Scientist: The target is a four helix bundle protein from Gammaproteobacteria.

Its sequence is: MARYEHLPIYKQAMDVAVHFEKVVAGFSRYHKYTLGTELRNKSREIVSLIIRANAEYDKPPMLLVLRGQLDELFILIRLAKEVQAFKSFAAYQFTVEQVASVCRQNEGWLRSFKGPQDGPTQRGPEVGGRRLRARPPTRAD

The starting nanobody, numbered sequentially along the chain, is: QVQLVESGGGLVQPGRSLRLSCAASGYTIRGYLLAWYRQAPGKQRELVASIYNELLIGYADSVKGRFTISRDNGKNTVYLQMNSLKPEDTAVYYCNVRLNNYWGQGTQVTVSS

Structure prediction before any mutation:
């Protein structure tokens, strides 16, 4: 039986959740139990949304919810950077890239529900340059 | 094949400005974290600026307030506006797309009187 565990977006989102556990462990005590808790909770919610989206027959509504939650996670990341919660500029940069990977995969998944008669999108080769139907893109996109 | 080509470097006097460009081909930069690094002779390459979108930008402390990173997804290009240049900004500047660690050949910036 196919399950969410084989989905590249799930694997990336789980890696993101694990990353936040590690990076928040390095926050100062004040930030760890305030902003850090928010970051960890949001990253876990994103994993849950992917699981729920995979279970839905009509996936785009849940994938749009996921997009909104990813936007909110970026707001928390920006706040963490502004209050100097990250230990380094490199840690901030890596965090942004890891979340960006989930975003790219969600957008690829959403694009797979566009009709073929709409033709190619206005963008060039992205995420492997293939149009996918009802399947999430690979993590390597 | 992904290629990154940096341009816009040159020799300038202290206090002047330069604008660097990095054009990507063979891959869209949309949705990727982009960065500028620099390497002075005998020094390690250092992260100067990064951008995901207008809300998720970062700068090294040494350039904050003087440099501005930006991107144009339609032109598949990332920019670095460098104002109030100092001799310590002298370096080869590289752009980078985080995925696959692609690097350009770099563009030389020299700040001297």
């Amino acid at each position: 039986m196919a399950r969410y565990e084989h989905l590249p977006i799930y694997k990336q989102a789980m890696d993101v959740a694990v990353h936040f556990e590690k990076v928040v462990a390095g926050f100062s005590r004040y930030h760890k139990y305030t902003l850090g808790t928010e970051l960890r909770n949001k990253s876990r919610e994103i994993v849950s949304l992917i699981i729920r989206a995979n279970a839905e027959y009509d996936k785009p509504p849940m994938l749009l919810v996921l997009r909104g939650q990813l936007d909110e996670l970026f707001i928390l990341i920006r706040l963490a950077k502004e209050v100097q919660a990250f230990k380094s500029f490199a840690a901030y940069q890596f965090t942004v890239e890891q979340v960006a990977s989930v975003c790219r995969q969600n957008e690829g998944w959403l694009r797979s529900f566009k009709g073929p008669q709409d033709g190619p999108t206005q963008r060039g080769p992205e995420v492997g340059g293939r149009r996918l139907r009802a399947r999430p893109p690979t993590r390597a996109d | 094949q992904v290629q990154l080509v940096e341009s816009g470097g040159g020799l300038v006097q202290p206090g002047r400005s330069l604008r660097l460009s990095c054009a990507a081909s063979g891959y869209t930069i949309r949705g990727y974290l982009l960065a500028w690094y620099r390497q002075a002779p005998g020094k390690q390459r250092e992260l100067v600026a990064s951008i995901y979108n207008e809300l998720l930008i970062g700068y090294a402390d040494s350039v904050k307030g003087r440099f501005t990173i930006s991107r144009d997804n339609g032109k598949n290009t990332v920019y670095l506006q460098m104002n109030s240049l100092k001799p310590e900004d002298t370096a080869v500047y590289y752009c980078n797309v985080r995925l696959n660690n692609y690097w350009g050949q770099g563009t030389q910036v020299t700040v001297s009187s």

All structures and binding effects here are computed, with none measured.

What does Leu33Tyr do in the binder's CDR1?

Colleague: It is strongly disfavored by the calculation. Leu33 lies against the target's Gln93 and Glu97, and its backbone hydrogen-bonds to Glu97. With tyrosine, no reliable binding pose emerges. The long, rigid ring may need more room than this stretch of helix offers.

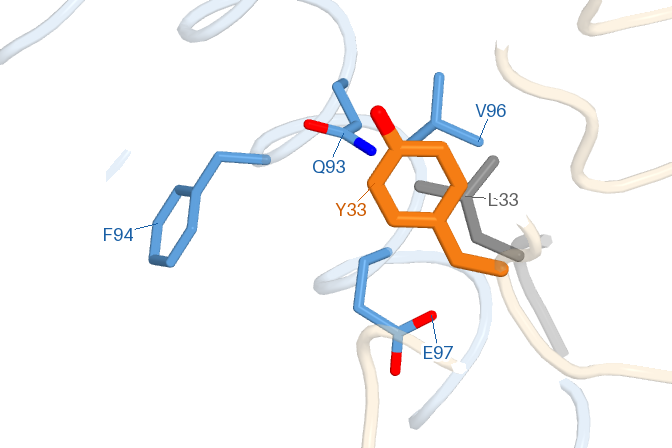
Leu33Tyr is laid onto the parent pose near target Gln93, Val96 and Glu97, with the old side chain gray, the new one orange and target residues blue. The close-ups each come from a single predicted structure, whose polar contacts are dashed; the text follows the consensus of the predictions, so the two can differ.

Scientist: And Arg30Ser, in the same loop?

Colleague: That is expected to enhance affinity, so it becomes the parent sequence. Neither arginine nor serine touches the target consistently, and binder Leu55 even loses its backbone hydrogen bond to target Arg78. The contacts do not explain the gain.

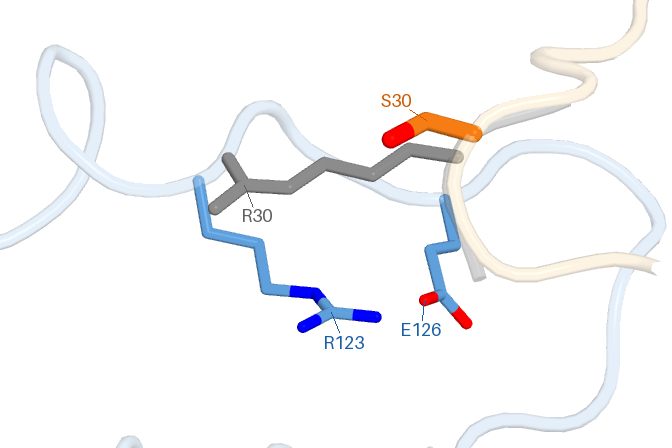
Arg30Ser is shown with target Arg123 and Glu126.

Scientist: How does Leu99Phe in CDR3 fare?

Colleague: It comes out far behind in the prediction. Leucine nestles against target Glu97 and Ser101, whereas phenylalanine only grazes Glu97. Binder Leu56 also loses contact with target Tyr92. Both side chains are hydrophobic, so the difficulty is probably shape, with a flat ring fitting less well than a branched chain.

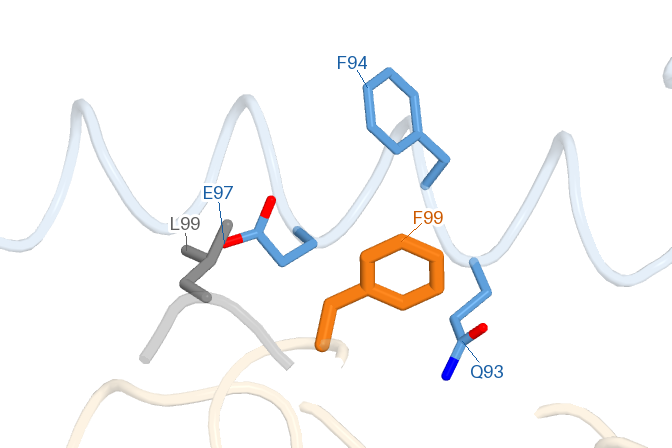
Leu99Phe is shown near target Gln93, Phe94 and Glu97.

Scientist: What about Gly58Leu in CDR2?

Colleague: The predicted effect is strongly negative. Gly58 just brushes the target's Lys81, Phe89 and Tyr92, and with leucine the complex has no dependable arrangement. Lacking a side chain may be what lets glycine sit close to those residues.

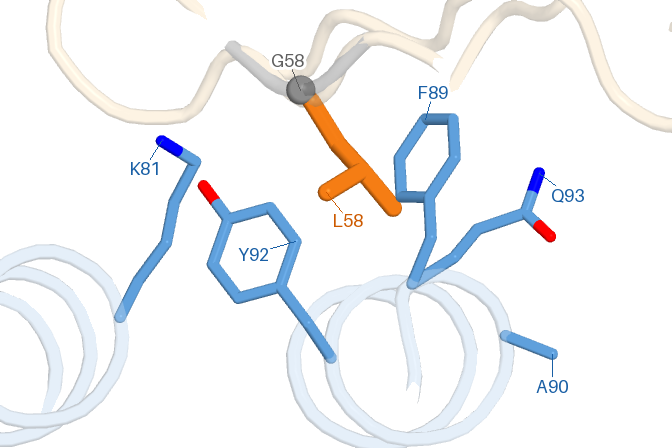
Gly58Leu is laid onto the parent pose beside target Lys81, Phe89 and Tyr92.

Scientist: Suppose Gly31Ser and Leu33Asp go into CDR1 together.

Colleague: The pair is predicted to weaken binding greatly. In the parent sequence, the Gly31 backbone hydrogen-bonds to target Arg104, while Leu33 rests on target Gln93 and Glu97. This design yields no trustworthy pose. Aspartate could be repelled by the similarly charged Glu97, but the two mutations cannot be judged separately.

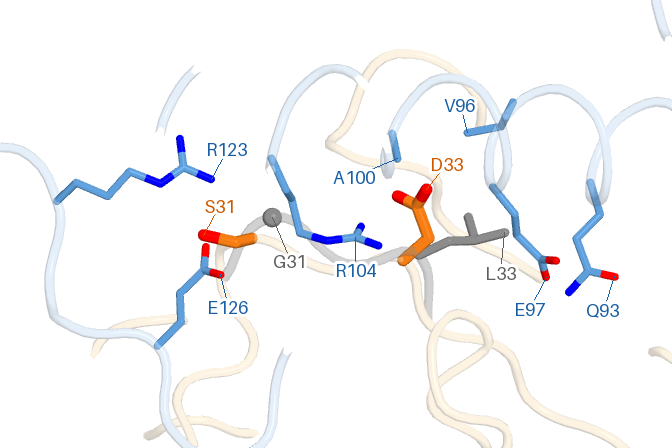
Gly31Ser and Leu33Asp are laid onto the parent pose near target Gln93, Glu97 and Arg104.

Scientist: What happens with Arg98Lys and Leu99Phe combined in CDR3?

Colleague: They are expected to reduce affinity. Arg98 lies against target Glu97 and forms a salt bridge with it, but lysine hardly reaches it despite keeping the positive charge. Phe99 again gives up leucine's packing on target Glu97 and Ser101, while binder Leu55 regains its backbone bond to target Arg78. The setback is smaller than with Leu99Phe alone, so losing the salt bridge does not appear to add to it.

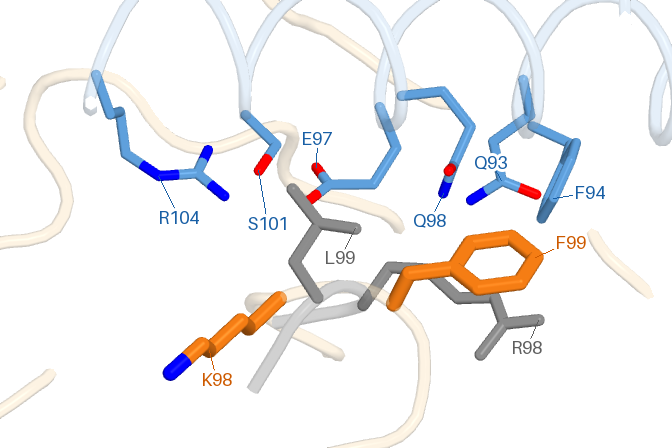
Arg98Lys and Leu99Phe are shown near target Phe94, Glu97 and Ser101.

Scientist: Back in CDR2, what is the effect of Leu56Trp?

Colleague: The calculation disfavors it heavily. Leu56 fits against target Phe74, Arg78 and Tyr92, where two rings and the carbon stretch of arginine offer a good surface for a hydrophobic residue. Tryptophan leaves the pose unresolved, perhaps because its double ring is too large for the space.

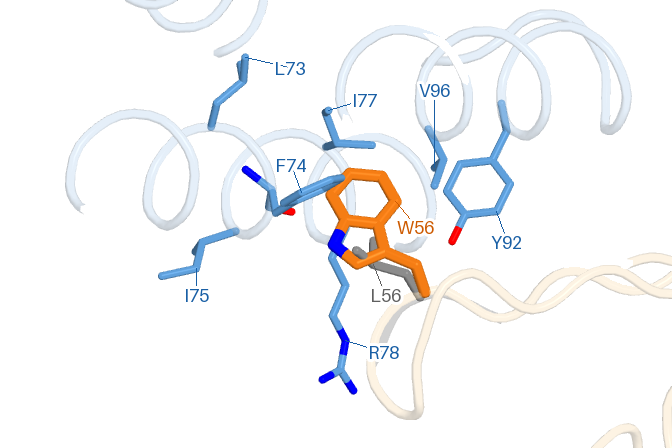
Leu56Trp is laid onto the parent pose among target Phe74, Arg78 and Tyr92.

Scientist: And Gly58Val with Tyr59Ser, further along CDR2?

Colleague: That design falls well behind in the prediction. Gly58 makes light contact with target Lys81, Phe89 and Tyr92, and Tyr59 skims Phe89. After the mutations, no convincing pose is found. Valine may crowd the site, as leucine seemed to, though removing the tyrosine ring could also contribute.

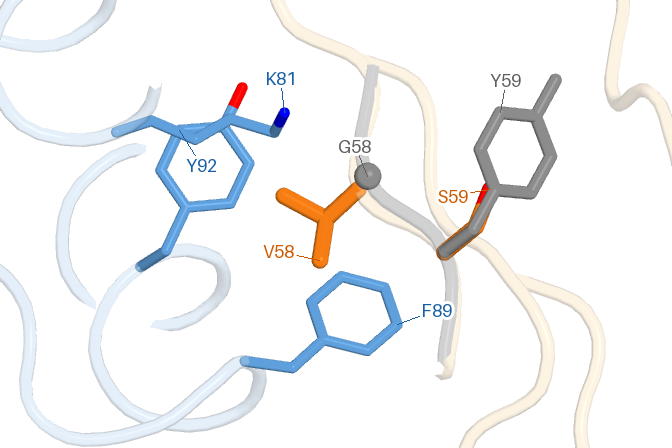
Gly58Val and Tyr59Ser are laid onto the parent pose near target Lys81, Phe89 and Tyr92.

Scientist: How about Gly31Asp in CDR1 with Leu99Asn in CDR3?

Colleague: A large loss of affinity is predicted. Asp31 keeps the backbone hydrogen bond to target Arg104 and adds packing against it, and binder Leu33 picks up target Val96. However, the small, polar Asn99 scarcely meets Glu97, where leucine covered both Glu97 and Ser101 of the target. That loss is a plausible cause, although neither mutation is tested alone.

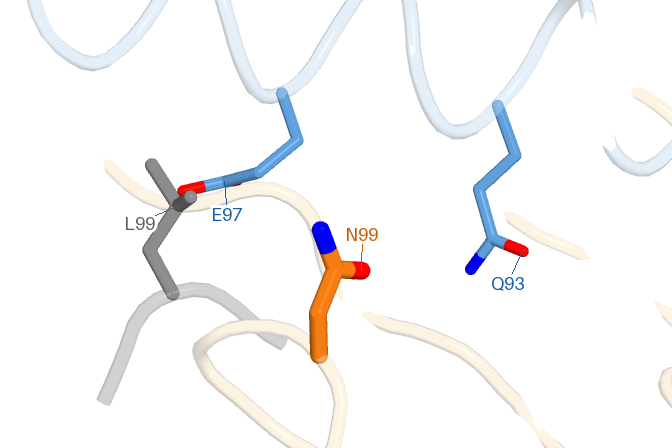
Leu99Asn is shown near target Gln93 and Glu97.

Scientist: What does Leu55Val do in CDR2?

Colleague: It is predicted to weaken binding considerably. Leu55 leans on target Arg78, but valine makes only glancing contact, and the binder shifts position. Valine is one carbon shorter and branches closer to the backbone, so it may lack the reach to cover the arginine.

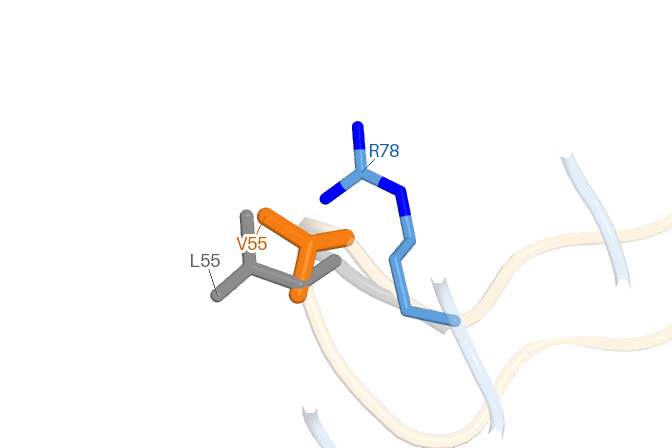
Leu55Val is shown beside target Arg78.

Scientist: What about Gly26Val and Tyr32Val, both in CDR1?

Colleague: Their predicted effect is negative. Position 26 has no lasting contact with the target as either residue. Tyr32 packs against target Arg104, a contact valine loses, and the binder adopts a different pose. Aromatic rings pair well with arginine's flat, charged end, which may explain the loss, though replacing Gly26 could also alter the loop.

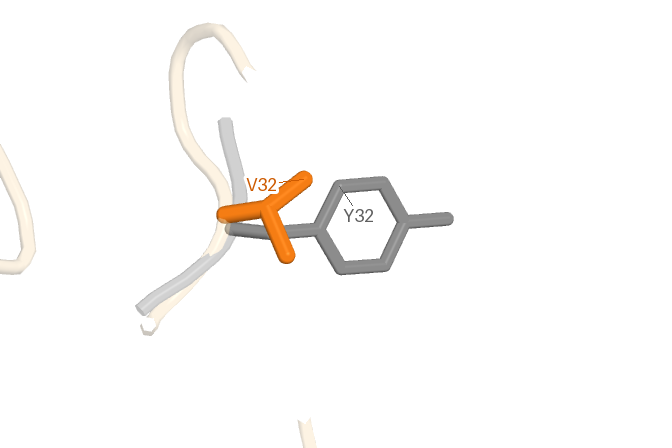
Tyr32Val is shown with no target residue close enough to be drawn.

Scientist: And the CDR2 pair Leu56Tyr and Ile57Phe?

Colleague: They come out a long way behind in the prediction. Leu56 normally sits against target Phe74, Arg78 and Tyr92, and the Ile57 backbone hydrogen-bonds to Tyr92. With the two rings in place, the pose becomes uncertain. Crowding at position 56 would agree with the tryptophan result, but Phe57 may share the responsibility.

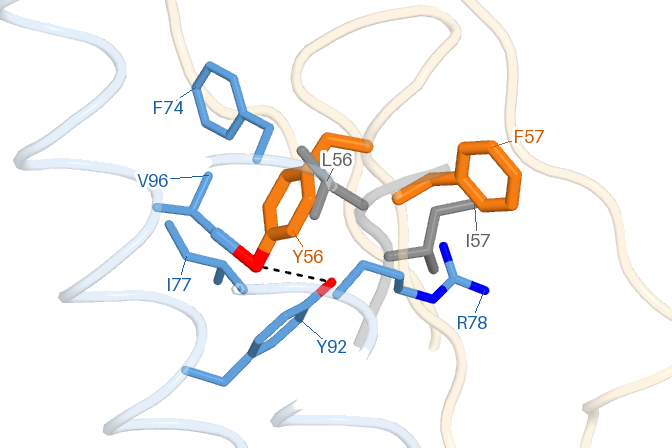
Leu56Tyr and Ile57Phe are shown near target Phe74, Arg78 and Tyr92.

Scientist: How does Tyr52Trp fare, also in CDR2?

Colleague: It is expected to reduce affinity sharply. Tyr52 covers a hydrophobic patch formed by target Phe74, Val96 and Ala100. Tryptophan gives no credible pose, which suggests that the patch accommodates a single ring more easily than a broader, fused one.

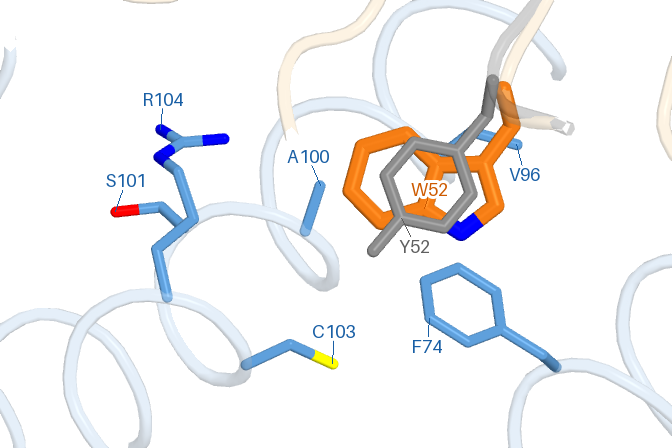
Tyr52Trp is laid onto the parent pose by target Phe74, Val96 and Ala100.

Scientist: What follows from Asn100Gln in the binder's CDR3?

Colleague: The calculation strongly disfavors it. Neither amide has a stable contact with the target, yet over in CDR2, Leu56 loses its packing on target Tyr92 and Ile57 loses its backbone bond to that residue. The effect seems indirect, and the contacts do not show how one added carbon causes it.

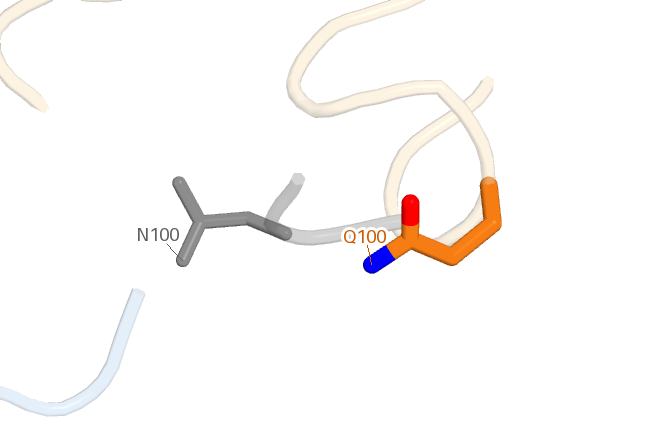
Asn100Gln is shown with no target residue within drawing range.

Scientist: And Gly58Asp in CDR2?

Colleague: That is predicted to weaken binding. Where glycine made only faint contact, aspartate forms salt bridges with target Arg78 and Lys81, packs against Phe89 and Tyr92, and hydrogen-bonds to Tyr92. But the pose shifts, and the binder's Leu33, Tyr37 and Leu47 all lose their hold on target Gln93. Matching the local charge may be why aspartate costs less than leucine, yet making room for a side chain seems to disturb the rest of the interface.

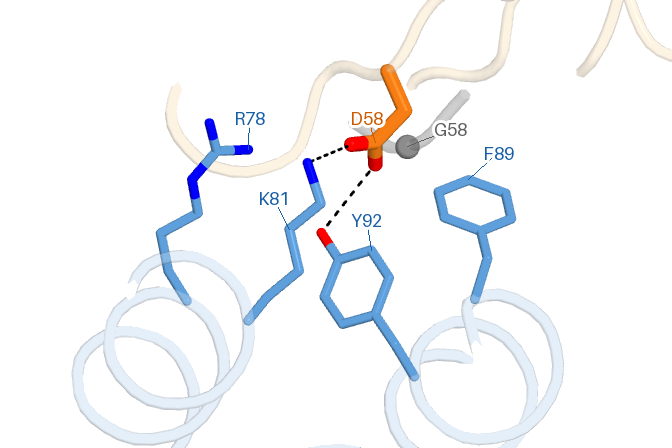
Gly58Asp is shown with target Arg78, Lys81, Phe89 and Tyr92.

Scientist: What about Leu33Val in CDR1 together with Glu54Pro in CDR2?

Colleague: This design comes out ahead in the prediction, and both mutations join Ser30 in the parent sequence. Position 33 trades packing on target Gln93 for Val96 while staying against Glu97, so a compact hydrophobic residue now meets another. Position 54 has no persistent target contact before or after, though proline could stiffen the loop. Either mutation, or both, may account for the gain.

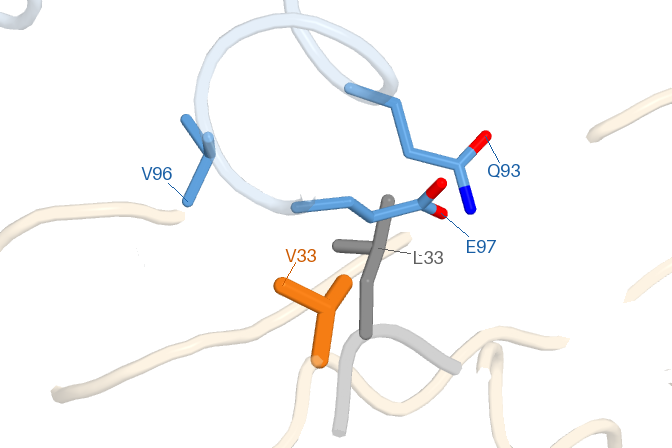
Leu33Val is shown near target Gln93, Val96 and Glu97.

Scientist: What does Tyr52Leu do in CDR2?

Colleague: Its predicted effect is negative. Leucine touches the same target residues as tyrosine, namely Phe74, Val96 and Ala100, so the contacts alone do not account for it. Taken with the tryptophan result, it suggests that tyrosine's size and flat shape suit this patch better than a larger or smaller residue.

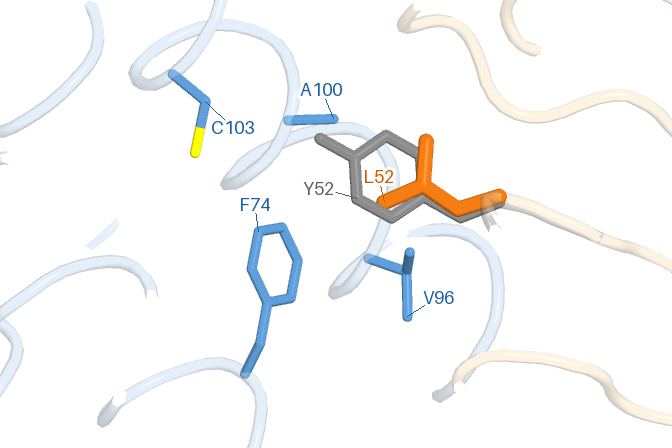
Tyr52Leu is shown against target Phe74, Val96 and Ala100.

Scientist: And Arg98Gly in CDR3?

Colleague: It is favored by the calculation and is carried forward. Glycine gives up arginine's packing and salt bridge with target Glu97, leaving only a slight touch. Binder Ala60 also loses contact with target Phe89, and binder Lys64 comes near the like-charged Lys81 of the target. None of this explains the improvement. Glycine may let the loop settle more comfortably, and the salt bridge appears dispensable, as the lysine design hinted.

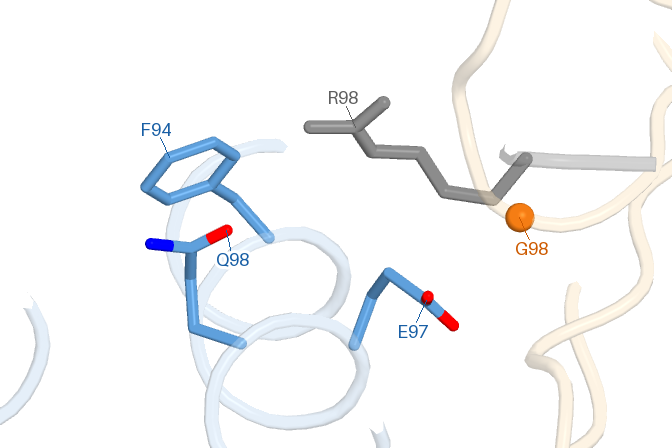
Arg98Gly is shown near target Phe94, Glu97 and Gln98.

Scientist: Which design is best overall?

Colleague: That last one, carrying Arg30Ser, Leu33Val, Glu54Pro and Arg98Gly. It is predicted to bind far better than the starting nanobody, and its interface is modelled with confidence.

Its sequence is: QVQLVESGGGLVQPGRSLRLSCAASGYTISGYVLAWYRQAPGKQRELVASIYNPLLIGYADSVKGRFTISRDNGKNTVYLQMNSLKPEDTAVYYCNVGLNNYWGQGTQVTVSS

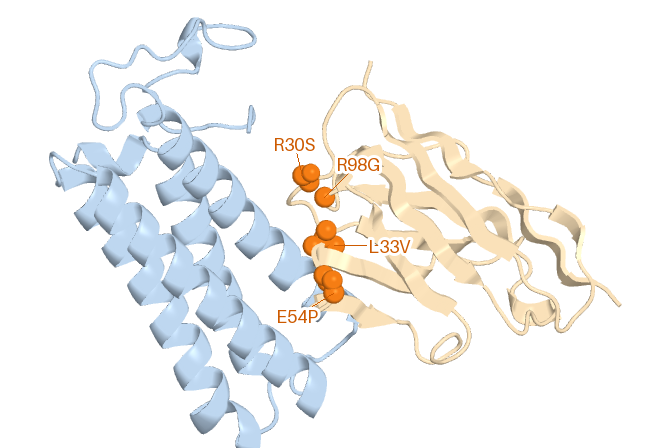
The final complex has the target in pale blue, the binder in pale orange and the side chains that differ from the start as orange spheres.

Scientist: So what does this target want from a binder?

Colleague: The predictions favor closely fitted, mostly hydrophobic side chains against its helices. In CDR2, that means tyrosine at 52 over target Phe74, Val96 and Ala100, leucine at 55 along Arg78, and leucine at 56 against Phe74, Arg78 and Tyr92. Position 58 does best as glycine.

In CDR1, the favored design has the compact Val33 on target Val96 and Glu97, while the Tyr32 ring and Gly31 backbone hold target Arg104. In CDR3, leucine is preferred at 99, where it ends up against target Gln93, Phe94 and Glu97, with glycine at 98 and asparagine at 100 beside it. The framework contributes too, as Tyr37 hydrogen-bonds to target Gln93, and Leu47 joins CDR2's Ser50 against Phe89 and Gln93. Serine at 30 is favored without a steady contact, and proline at 54 only as tested alongside Val33.

The predictions argue against larger aromatic replacements at binder positions 33, 52, 56 and 99, against shortening Leu55, and against adding a side chain at 58. They also give little reason to chase salt bridges here, since the design that gains them at 58 falls behind and the one with glycine in place of Arg98 moves ahead.